Recognition of a LysM domain by a nanobody

The surface covered by this nanobody is a stretch of β-strand rich in aromatic side chains, bordered by loops and the end of a helix. It belongs to a LysM domain-containing protein from Acidihalobacter aeolianus. Nothing here has been measured: the structures and all effects on binding are computed predictions.

Target sequence: MAHLPPLPQANCTTFYYRVLNGDSLSLIAKHVLRNAKDWRIIYTANKSLIGDNPSDIMVGQVLKVPVAAN

Starting nanobody: QVQLVESGGGLVQAGDSLRLSCAASGRTSSIDAVAWFRQAPGKEREFVAAISWDIPLMFYADSVRGRFTISKDNAKNTVNLRMNSLKSEDTAIYYCAAALDSDDPIPTGPEDYDYWGQGTQVTVSS

Computed backbone of the complex, before any changes:
């Protein structure tokens, strides 16, 4: 734990996204964060809602989408 | 052009809920985002919440996060603000605003918004 940088969310702005039919975390990350690889940021912020499988998002769920402030 | 008409304001007690509506008409396909701003007497207009027009992306000011919910009714071209757990500091004129041609999917500054409604008064007593 020593020497690790602070968690990125210390400087984050949080957006909220309602899941549509056909969405995946990587598609949401592509559209909102402009980088599909950032889907893990969304998953980490919503793990208690989504559960252990990142594919288990459901239409109508409202997900937190953290965005770096800088 | 875009016209915005707010409704739903009124006088309520602290702890109450209220729902504001913003009906958009005109060239609504050009809208990129709709936001609610508010202005209390003697204060500058402040951002409250916004929703992107084309995707269900939303953003809230820290002072209202967890209490207010913004949503869009696509069938009616209406943006709603559900305000729960109202406090006296929520007393203000609430304005609906639309941003067209925005590089930001949710701009938060009033200068980024092109069309404005007339405002609706919300007063929270005791």
């Amino acid at each position: 734990m020593a020497h690790l940088p602070p968690l990125p969310q210390a400087n984050c702005t949080t957006f909220y996204y309602r899941v549509l039919n056909g969405d995946s975390l990587s598609l949401i990350a592509k559209h909102v964060l402009r980088n599909a690889k950032d889907w893990r940021i969304i998953y980490t912020a919503n793990k208690s809602l989504i559960g252990d499988n990142p594919s288990d998002i459901m239409v109508g769920q409202v997900l937190k989408v953290p965005v770096a402030a800088n | 052009q875009v016209q915005l008409v707010e409704s739903g304001g009124g006088l309520v007690q602290a702890g109450d809920s209220l729902r504001l509506s913003c009906a958009a008409s005109g060239r609504t396909s050009s809208i990129d985002a709709v936001a609610w701003f508010r202005q209390a007497p003697g204060k500058e207009r402040e951002f409250v919440a916004a929703i992107s027009w084309d995707i269900p992306l939303m953003f809230y000011a820290d002072s209202v996060r967890g209490r207010f919910t913004i949503s869009k009714d696509n069938a009616k071209n209406t943006v709603n603000l559900r305000m729960n757990s109202l406090k006296s500091e929520d007393t203000a004129i609430y304005y609906c605003a639309a941003a067209l041609d925005s590089d930001d999917p949710i701009p938060t500054g009033p200068e980024d918004y092109d069309y404005w409604g007339q405002g609706t008064q919300v007063t929270v007593s005791s």

Residues are numbered sequentially along each chain, not by an antibody scheme. The nanobody's second complementarity-determining region, CDR2, lies along the target strand from Pro56 to Phe59, making backbone hydrogen bonds to target Tyr16 and Arg18. Framework residues Tyr60 and Arg65 rest against target Tyr16, and Ile106 of CDR3 meets target Phe15. Each round alters the best design so far, called the parent, and is judged against it. All changes are in the nanobody.

Round 1 combines p.Leu57Phe and p.Met58Ile in CDR2. Leu57 sits among target Phe15, Tyr17 and Val32, while Met58 lies against target Tyr16 and Tyr17 and pairs its backbone with that of Tyr16. Together the changes are predicted to destabilize the complex greatly. No reliable binding arrangement emerges, so new contacts cannot be assigned. A bulkier ring at 57 or branching beside the backbone at 58 could each spoil the fit.

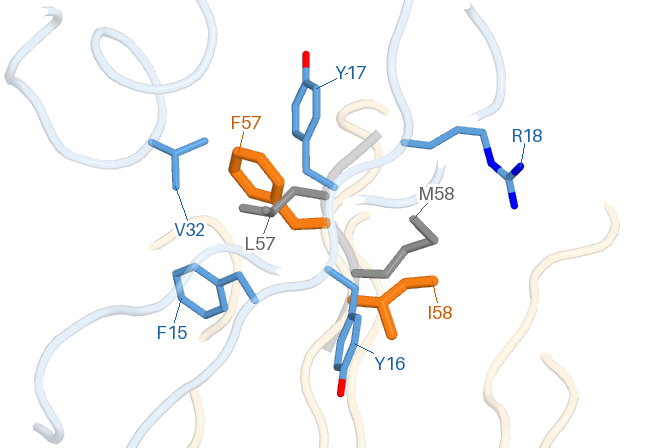
The changes p.Leu57Phe and p.Met58Ile beside target Phe15, Tyr16, Tyr17 and Val32, with old side chains in gray, new ones in orange and target residues in blue. These views use one predicted model apiece and draw its polar contacts as dashes; the discussion ignores those that don't recur across predictions.

Round 2 makes p.Leu57Trp alone, replacing the leucine that touches target Phe15, Tyr17 and Val32. The variant is expected to be a much weaker binder. Its placement on the target is uncertain, but a reasonable inference is that this hydrophobic recess has room for leucine and not for a rigid indole.

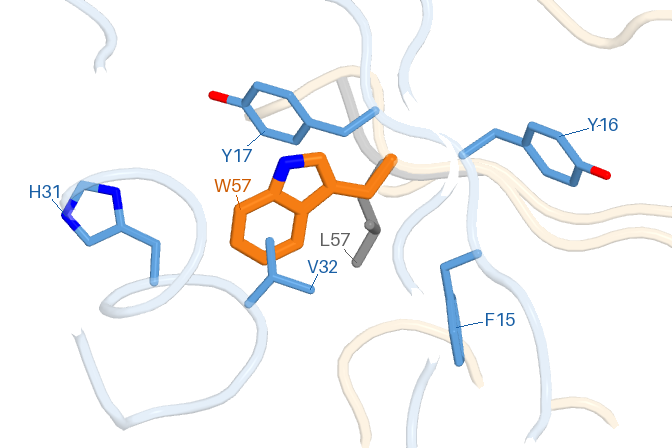
The change p.Leu57Trp, overlaid on the parent's pose near target Phe15, Tyr17 and Val32.

In round 3, p.Leu57Glu alters the same site, and p.Phe59Leu replaces a CDR2 ring that lies over target Thr13, Thr14 and Phe15. Strong destabilization of the complex is predicted, again without a dependable structure. Burying a carboxylate among nonpolar groups is usually costly, which makes Glu57 a plausible cause, although the round does not separate the two changes.

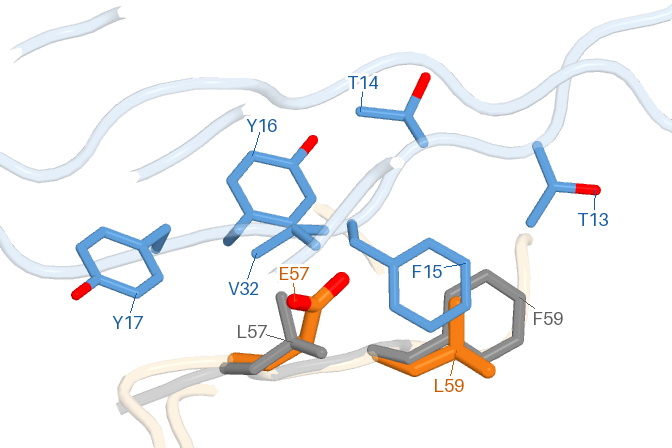
The changes p.Leu57Glu and p.Phe59Leu, overlaid on the parent's pose with target Thr13, Thr14, Phe15, Tyr17 and Val32.

Round 4 tests p.Met58Leu, where methionine rests against target Tyr16 and Tyr17. This change is predicted to destabilize the complex severely, and the nanobody can no longer be placed with confidence. Both residues are hydrophobic, so shape is the likelier explanation: the shorter, branched leucine may not follow the tyrosine surface as methionine does.

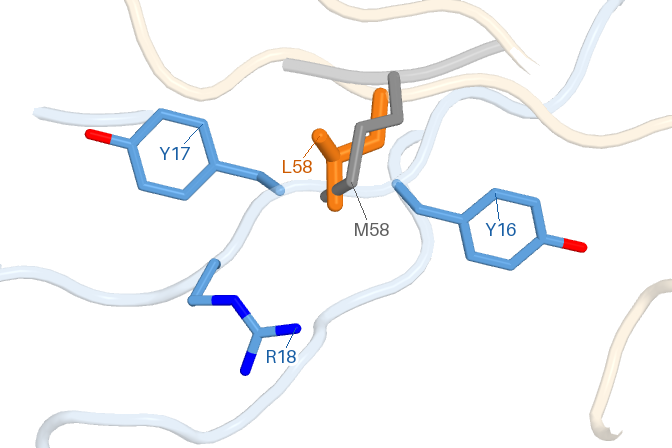
The change p.Met58Leu next to target Tyr16, Tyr17 and Arg18.

Round 5 pairs p.Pro56Asp with p.Met58Gln. Pro56 nestles against target Tyr17, Arg18 and Leu20 and accepts a backbone hydrogen bond from Arg18, while Met58 covers the neighbouring tyrosines. A far weaker binder is expected. There is no trustworthy model of its contacts, but putting polar groups in place of nonpolar ones may make this face harder to strip of water.

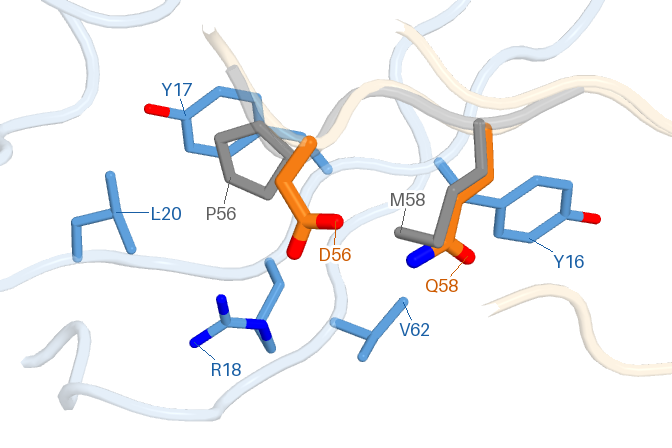
The changes p.Pro56Asp and p.Met58Gln, superimposed on the parent's pose by target Tyr16, Tyr17, Arg18 and Leu20.

Round 6 applies p.Pro56Gln and p.Met58Leu to the same pair, which together cover target Tyr16 to Arg18 and Leu20. The complex is predicted to be greatly destabilized, and its geometry is unresolved. Since Leu58 alone has a similar effect, little can be learned about Gln56.

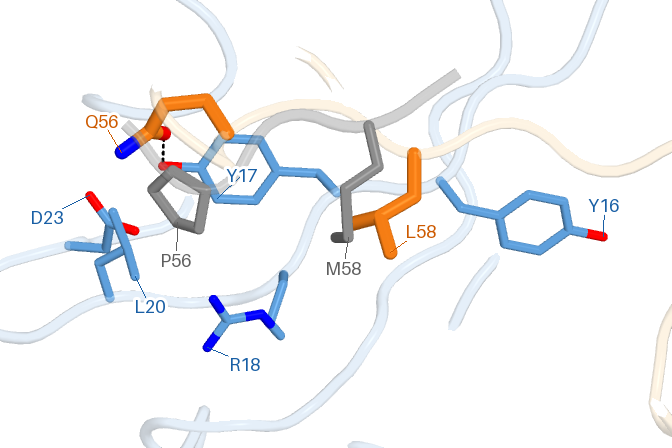
The changes p.Pro56Gln and p.Met58Leu with target Tyr16, Tyr17, Arg18 and Leu20.

Round 7 moves to CDR3 with p.Pro110Glu, at a proline that has no consistent contact with the target. Predicted stability is essentially unchanged, and the starting design remains the parent. The glutamate finds no lasting partner either, which probably explains why so different a side chain matters so little.

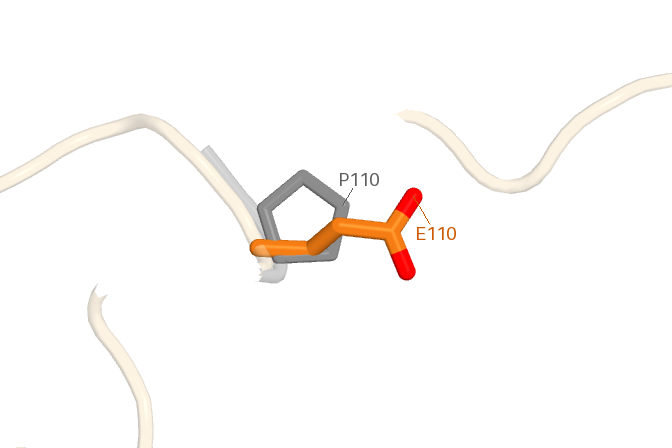
The change p.Pro110Glu, with no target residue near enough to be drawn.

Round 8 combines p.Met58Trp and p.Phe59Leu. In the parent, Met58 touches target Tyr16 and Tyr17, and Phe59 spans target Thr13 to Phe15. The pair is predicted to stabilize the complex greatly, and the variant becomes the parent. The nanobody shifts on the target. Trp58 preserves the backbone bond and the tyrosine contacts while also reaching target Arg18 and Val62, whereas Leu59 touches only Phe15. The broad indole plausibly covers surface that methionine leaves open, but the smaller residue at 59 may help the nanobody settle, so the credit belongs to the pair.

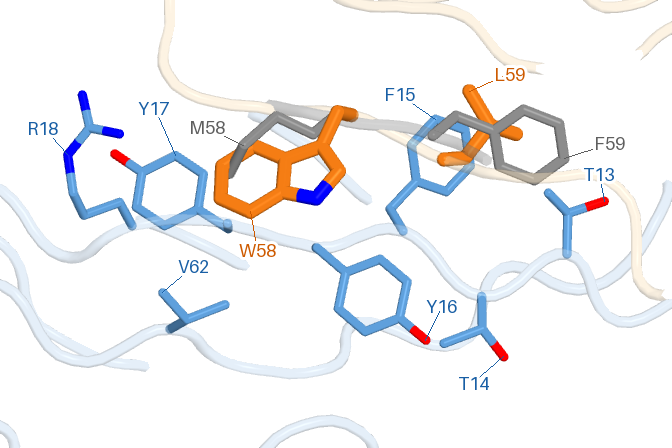
The changes p.Met58Trp and p.Phe59Leu along target Thr13 to Arg18 and beside Val62.

Round 9 introduces p.Ile106Leu in CDR3, where isoleucine leans on target Phe15. The result is expected to be a weaker binder than the new parent. Leucine touches Phe15 too, so the contacts do not explain the loss; the position of the side-chain branch may affect how well it fits the ring.

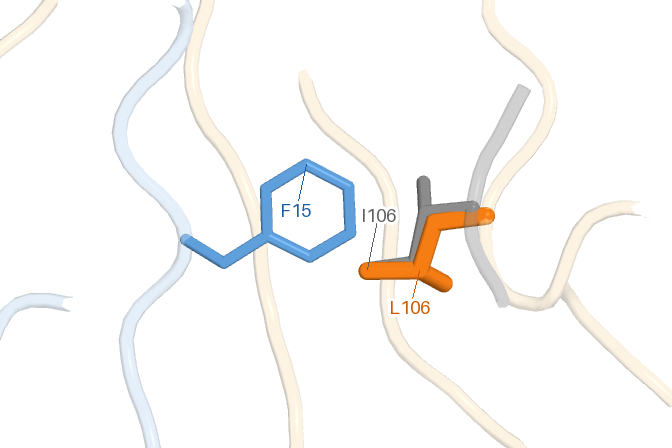
The change p.Ile106Leu beside target Phe15.

Round 10 makes p.Pro56Ala, removing the ring that meets target Tyr17, Arg18 and Leu20. A large destabilization is predicted, with no well-defined bound arrangement. Alanine offers less surface and leaves the backbone freer, and either difference could be responsible.

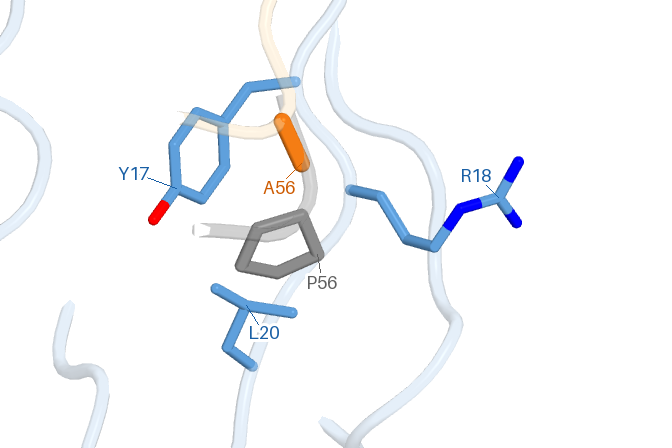
The change p.Pro56Ala near target Tyr17, Arg18 and Leu20.

Round 11 joins p.Trp58Met to p.Asp103Val. Trp58 contacts target Tyr16, Tyr17, Arg18 and Val62, and in this parent Asp103 of CDR3 makes a backbone hydrogen bond to target Arg34. The changes are predicted to destabilize the complex. The nanobody moves, Met58 keeps its backbone bond but lies against Tyr16 alone, and Val103 makes no persistent contact. This is consistent with a benefit from tryptophan's reach, though the lost link to Arg34 may also contribute.

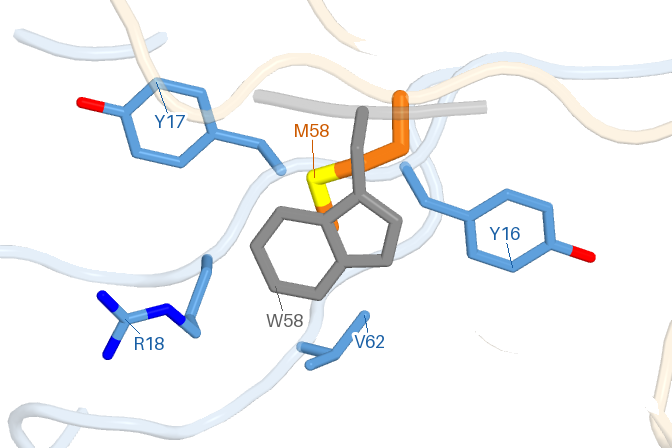
The change p.Trp58Met with target Tyr16, Tyr17, Arg18 and Val62.

In round 12, p.Pro56Asn accompanies p.Asp103Val, altering the proline beside target Tyr17, Arg18 and Leu20 and the aspartate bonded to target Arg34. This variant is expected to be a much weaker binder. In a shifted pose, both positions keep their backbone hydrogen bonds, but Asn56 packs only against Leu20. Nanobody Asp62 gains contact with target Asn11 and hydrogen bonds to the backbone of Asn11 and Thr13. The reduced packing at 56 is a likely cause, although Val103 cannot be excluded.

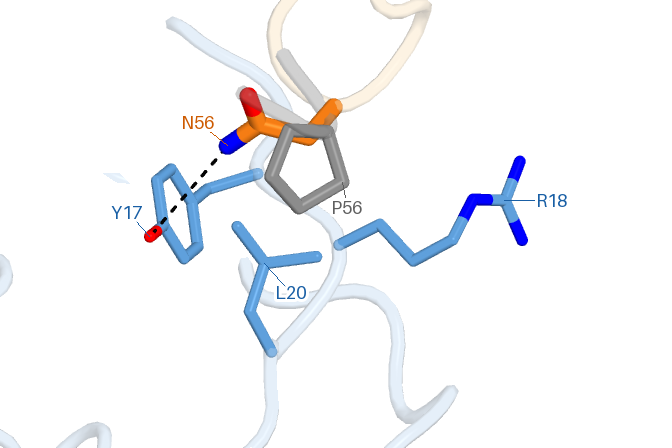
The change p.Pro56Asn beside target Tyr17, Arg18 and Leu20.

Round 13 tries p.Pro56Leu, placing a larger aliphatic group where proline meets target Tyr17, Arg18 and Leu20. It is predicted to destabilize the complex strongly. Leu56 holds the backbone bond to Arg18 but otherwise touches only Leu20. As the nanobody repositions, its Asp62 engages target Asn11 and Thr13, and its Ile106 leaves target Phe15. Hydrophobicity alone apparently cannot stand in for proline's shape.

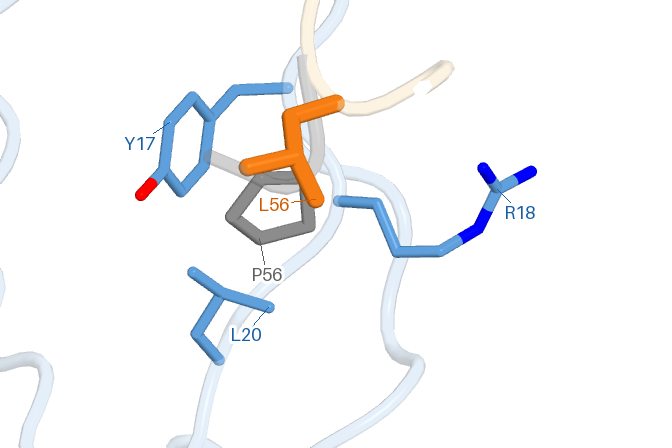
The change p.Pro56Leu among target Tyr17, Arg18 and Leu20.

Round 14 brings a negative charge to the site with p.Pro56Glu, again replacing the ring against target Tyr17, Arg18 and Leu20. The prediction is for a far weaker binder. Glu56 forms a salt bridge with Arg18 and retains the backbone bond and the packing with Arg18 and Leu20, but it loses Tyr17. Nanobody Asp62 picks up target Asn11. The new ion pair seems unable to repay the loss of the proline ring.

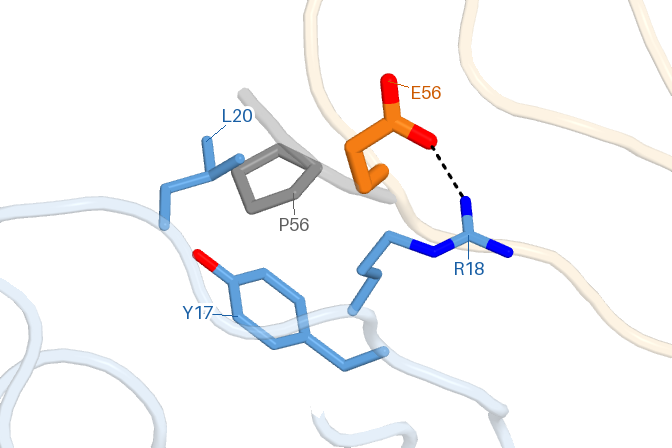
The change p.Pro56Glu with target Tyr17, Arg18 and Leu20.

Round 15 offers the same target residues, Tyr17, Arg18 and Leu20, a flexible nonpolar chain through p.Pro56Met. The complex is predicted to be heavily destabilized. Met56 reaches Tyr17 and Leu20 and keeps the backbone bond, but no longer packs against Arg18. The pose alters, bringing nanobody Asp62 to target Asn11 and Cys12. Contact with Tyr17 is thus not sufficient. The replacements at 56 together suggest that proline supplies both a compact fit and a backbone restraint that shapes CDR2.

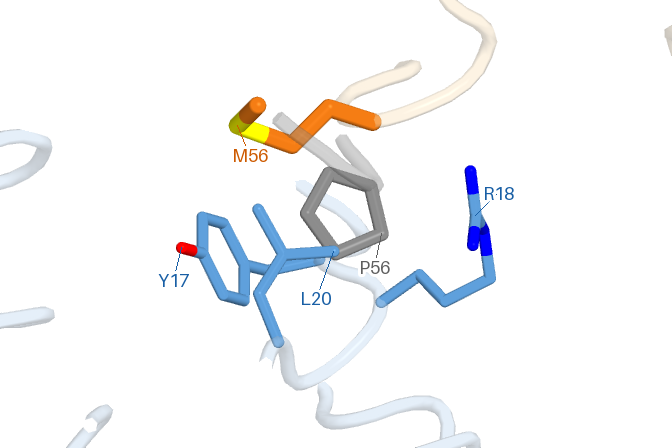
The change p.Pro56Met next to target Tyr17, Arg18 and Leu20.

Round 16 makes p.Asp104Trp in CDR3, where the aspartate forms a salt bridge with Arg34 in a target loop. This change is predicted to stabilize the complex greatly and is carried forward into the parent. The nanobody adjusts its position, and Trp104 lies against Arg34. An indole can shield an arginine's aliphatic stem and attract its guanidinium group, which may be worth more here than a salt bridge competing with water.

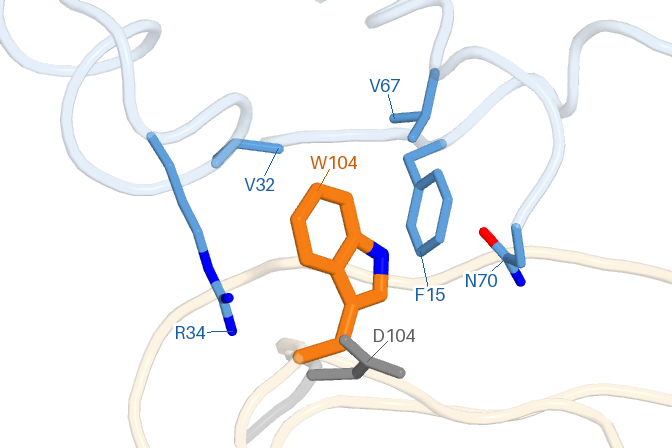
The change p.Asp104Trp near target Arg34, Phe15, Val32 and Val67.

Round 17 combines p.Trp104Tyr with p.Pro105Met. Trp104 rests on target Arg34, while its CDR3 neighbour Pro105 has no regular contact with the target. A weaker binder is expected, so the parent is kept. Tyr104 only grazes Arg34, although Met105 gains packing against target Phe15 and Val32. The smaller ring may cover the arginine less well, or removing proline may loosen the loop; the two effects cannot be separated.

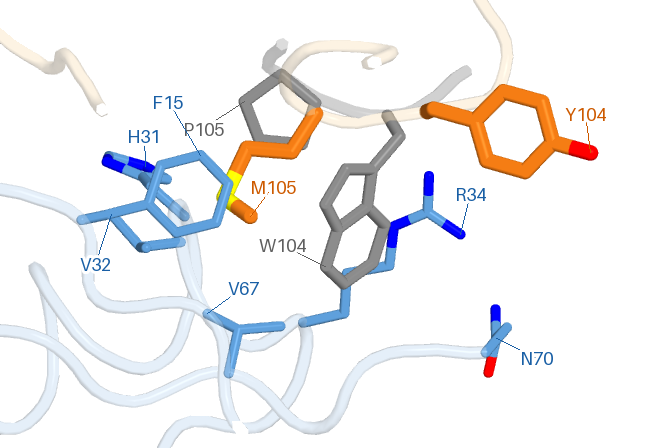
The changes p.Trp104Tyr and p.Pro105Met with target Phe15, Val32 and Arg34.

The best design overall is that of round 16, carrying p.Met58Trp, p.Phe59Leu and p.Asp104Trp. It is expected to be a much stronger binder than the starting nanobody, and its interface is modelled with confidence.

Final sequence: QVQLVESGGGLVQAGDSLRLSCAASGRTSSIDAVAWFRQAPGKEREFVAAISWDIPLWLYADSVRGRFTISKDNAKNTVNLRMNSLKSEDTAIYYCAAALDSDWPIPTGPEDYDYWGQGTQVTVSS

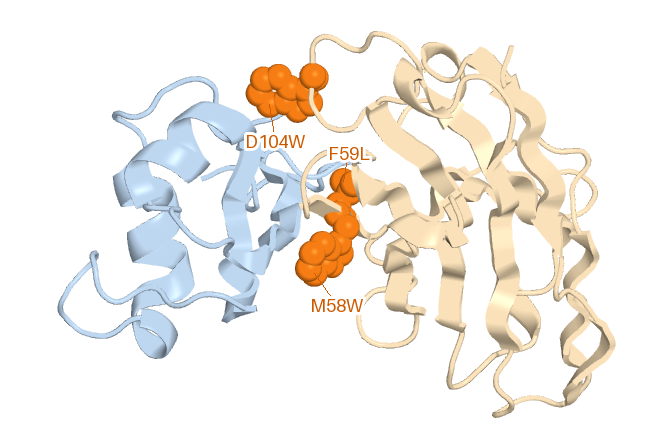
The whole final complex, with the target in pale blue, the nanobody in pale orange and the side chains that differ from the start as orange spheres.

Against this target, the predictions favor a CDR2 that pairs its backbone with target Tyr16 and Arg18 and covers the strand with closely fitting nonpolar side chains. They favor proline at nanobody position 56, leucine at 57 among target Phe15, Tyr17 and Val32, and the combination of tryptophan at 58, extending to target Arg18 and Val62, with leucine at 59. In CDR3, they favor tryptophan over aspartate at 104, facing target Arg34, and isoleucine over leucine at 106, facing target Phe15. Framework Tyr60 packs against target Tyr16 and Arg65 hydrogen-bonds to it in the best design, though neither position is tested.

The predictions argue against replacing Pro56, placing tryptophan at 57 or placing leucine at 58. Phenylalanine or glutamate at 57 and isoleucine or glutamine at 58 also look unfavorable, but appear only alongside other changes. Nor do the target's arginines necessarily call for acidic partners: beside both Arg18 and Arg34, a ring that packs well is predicted to serve better than a salt bridge.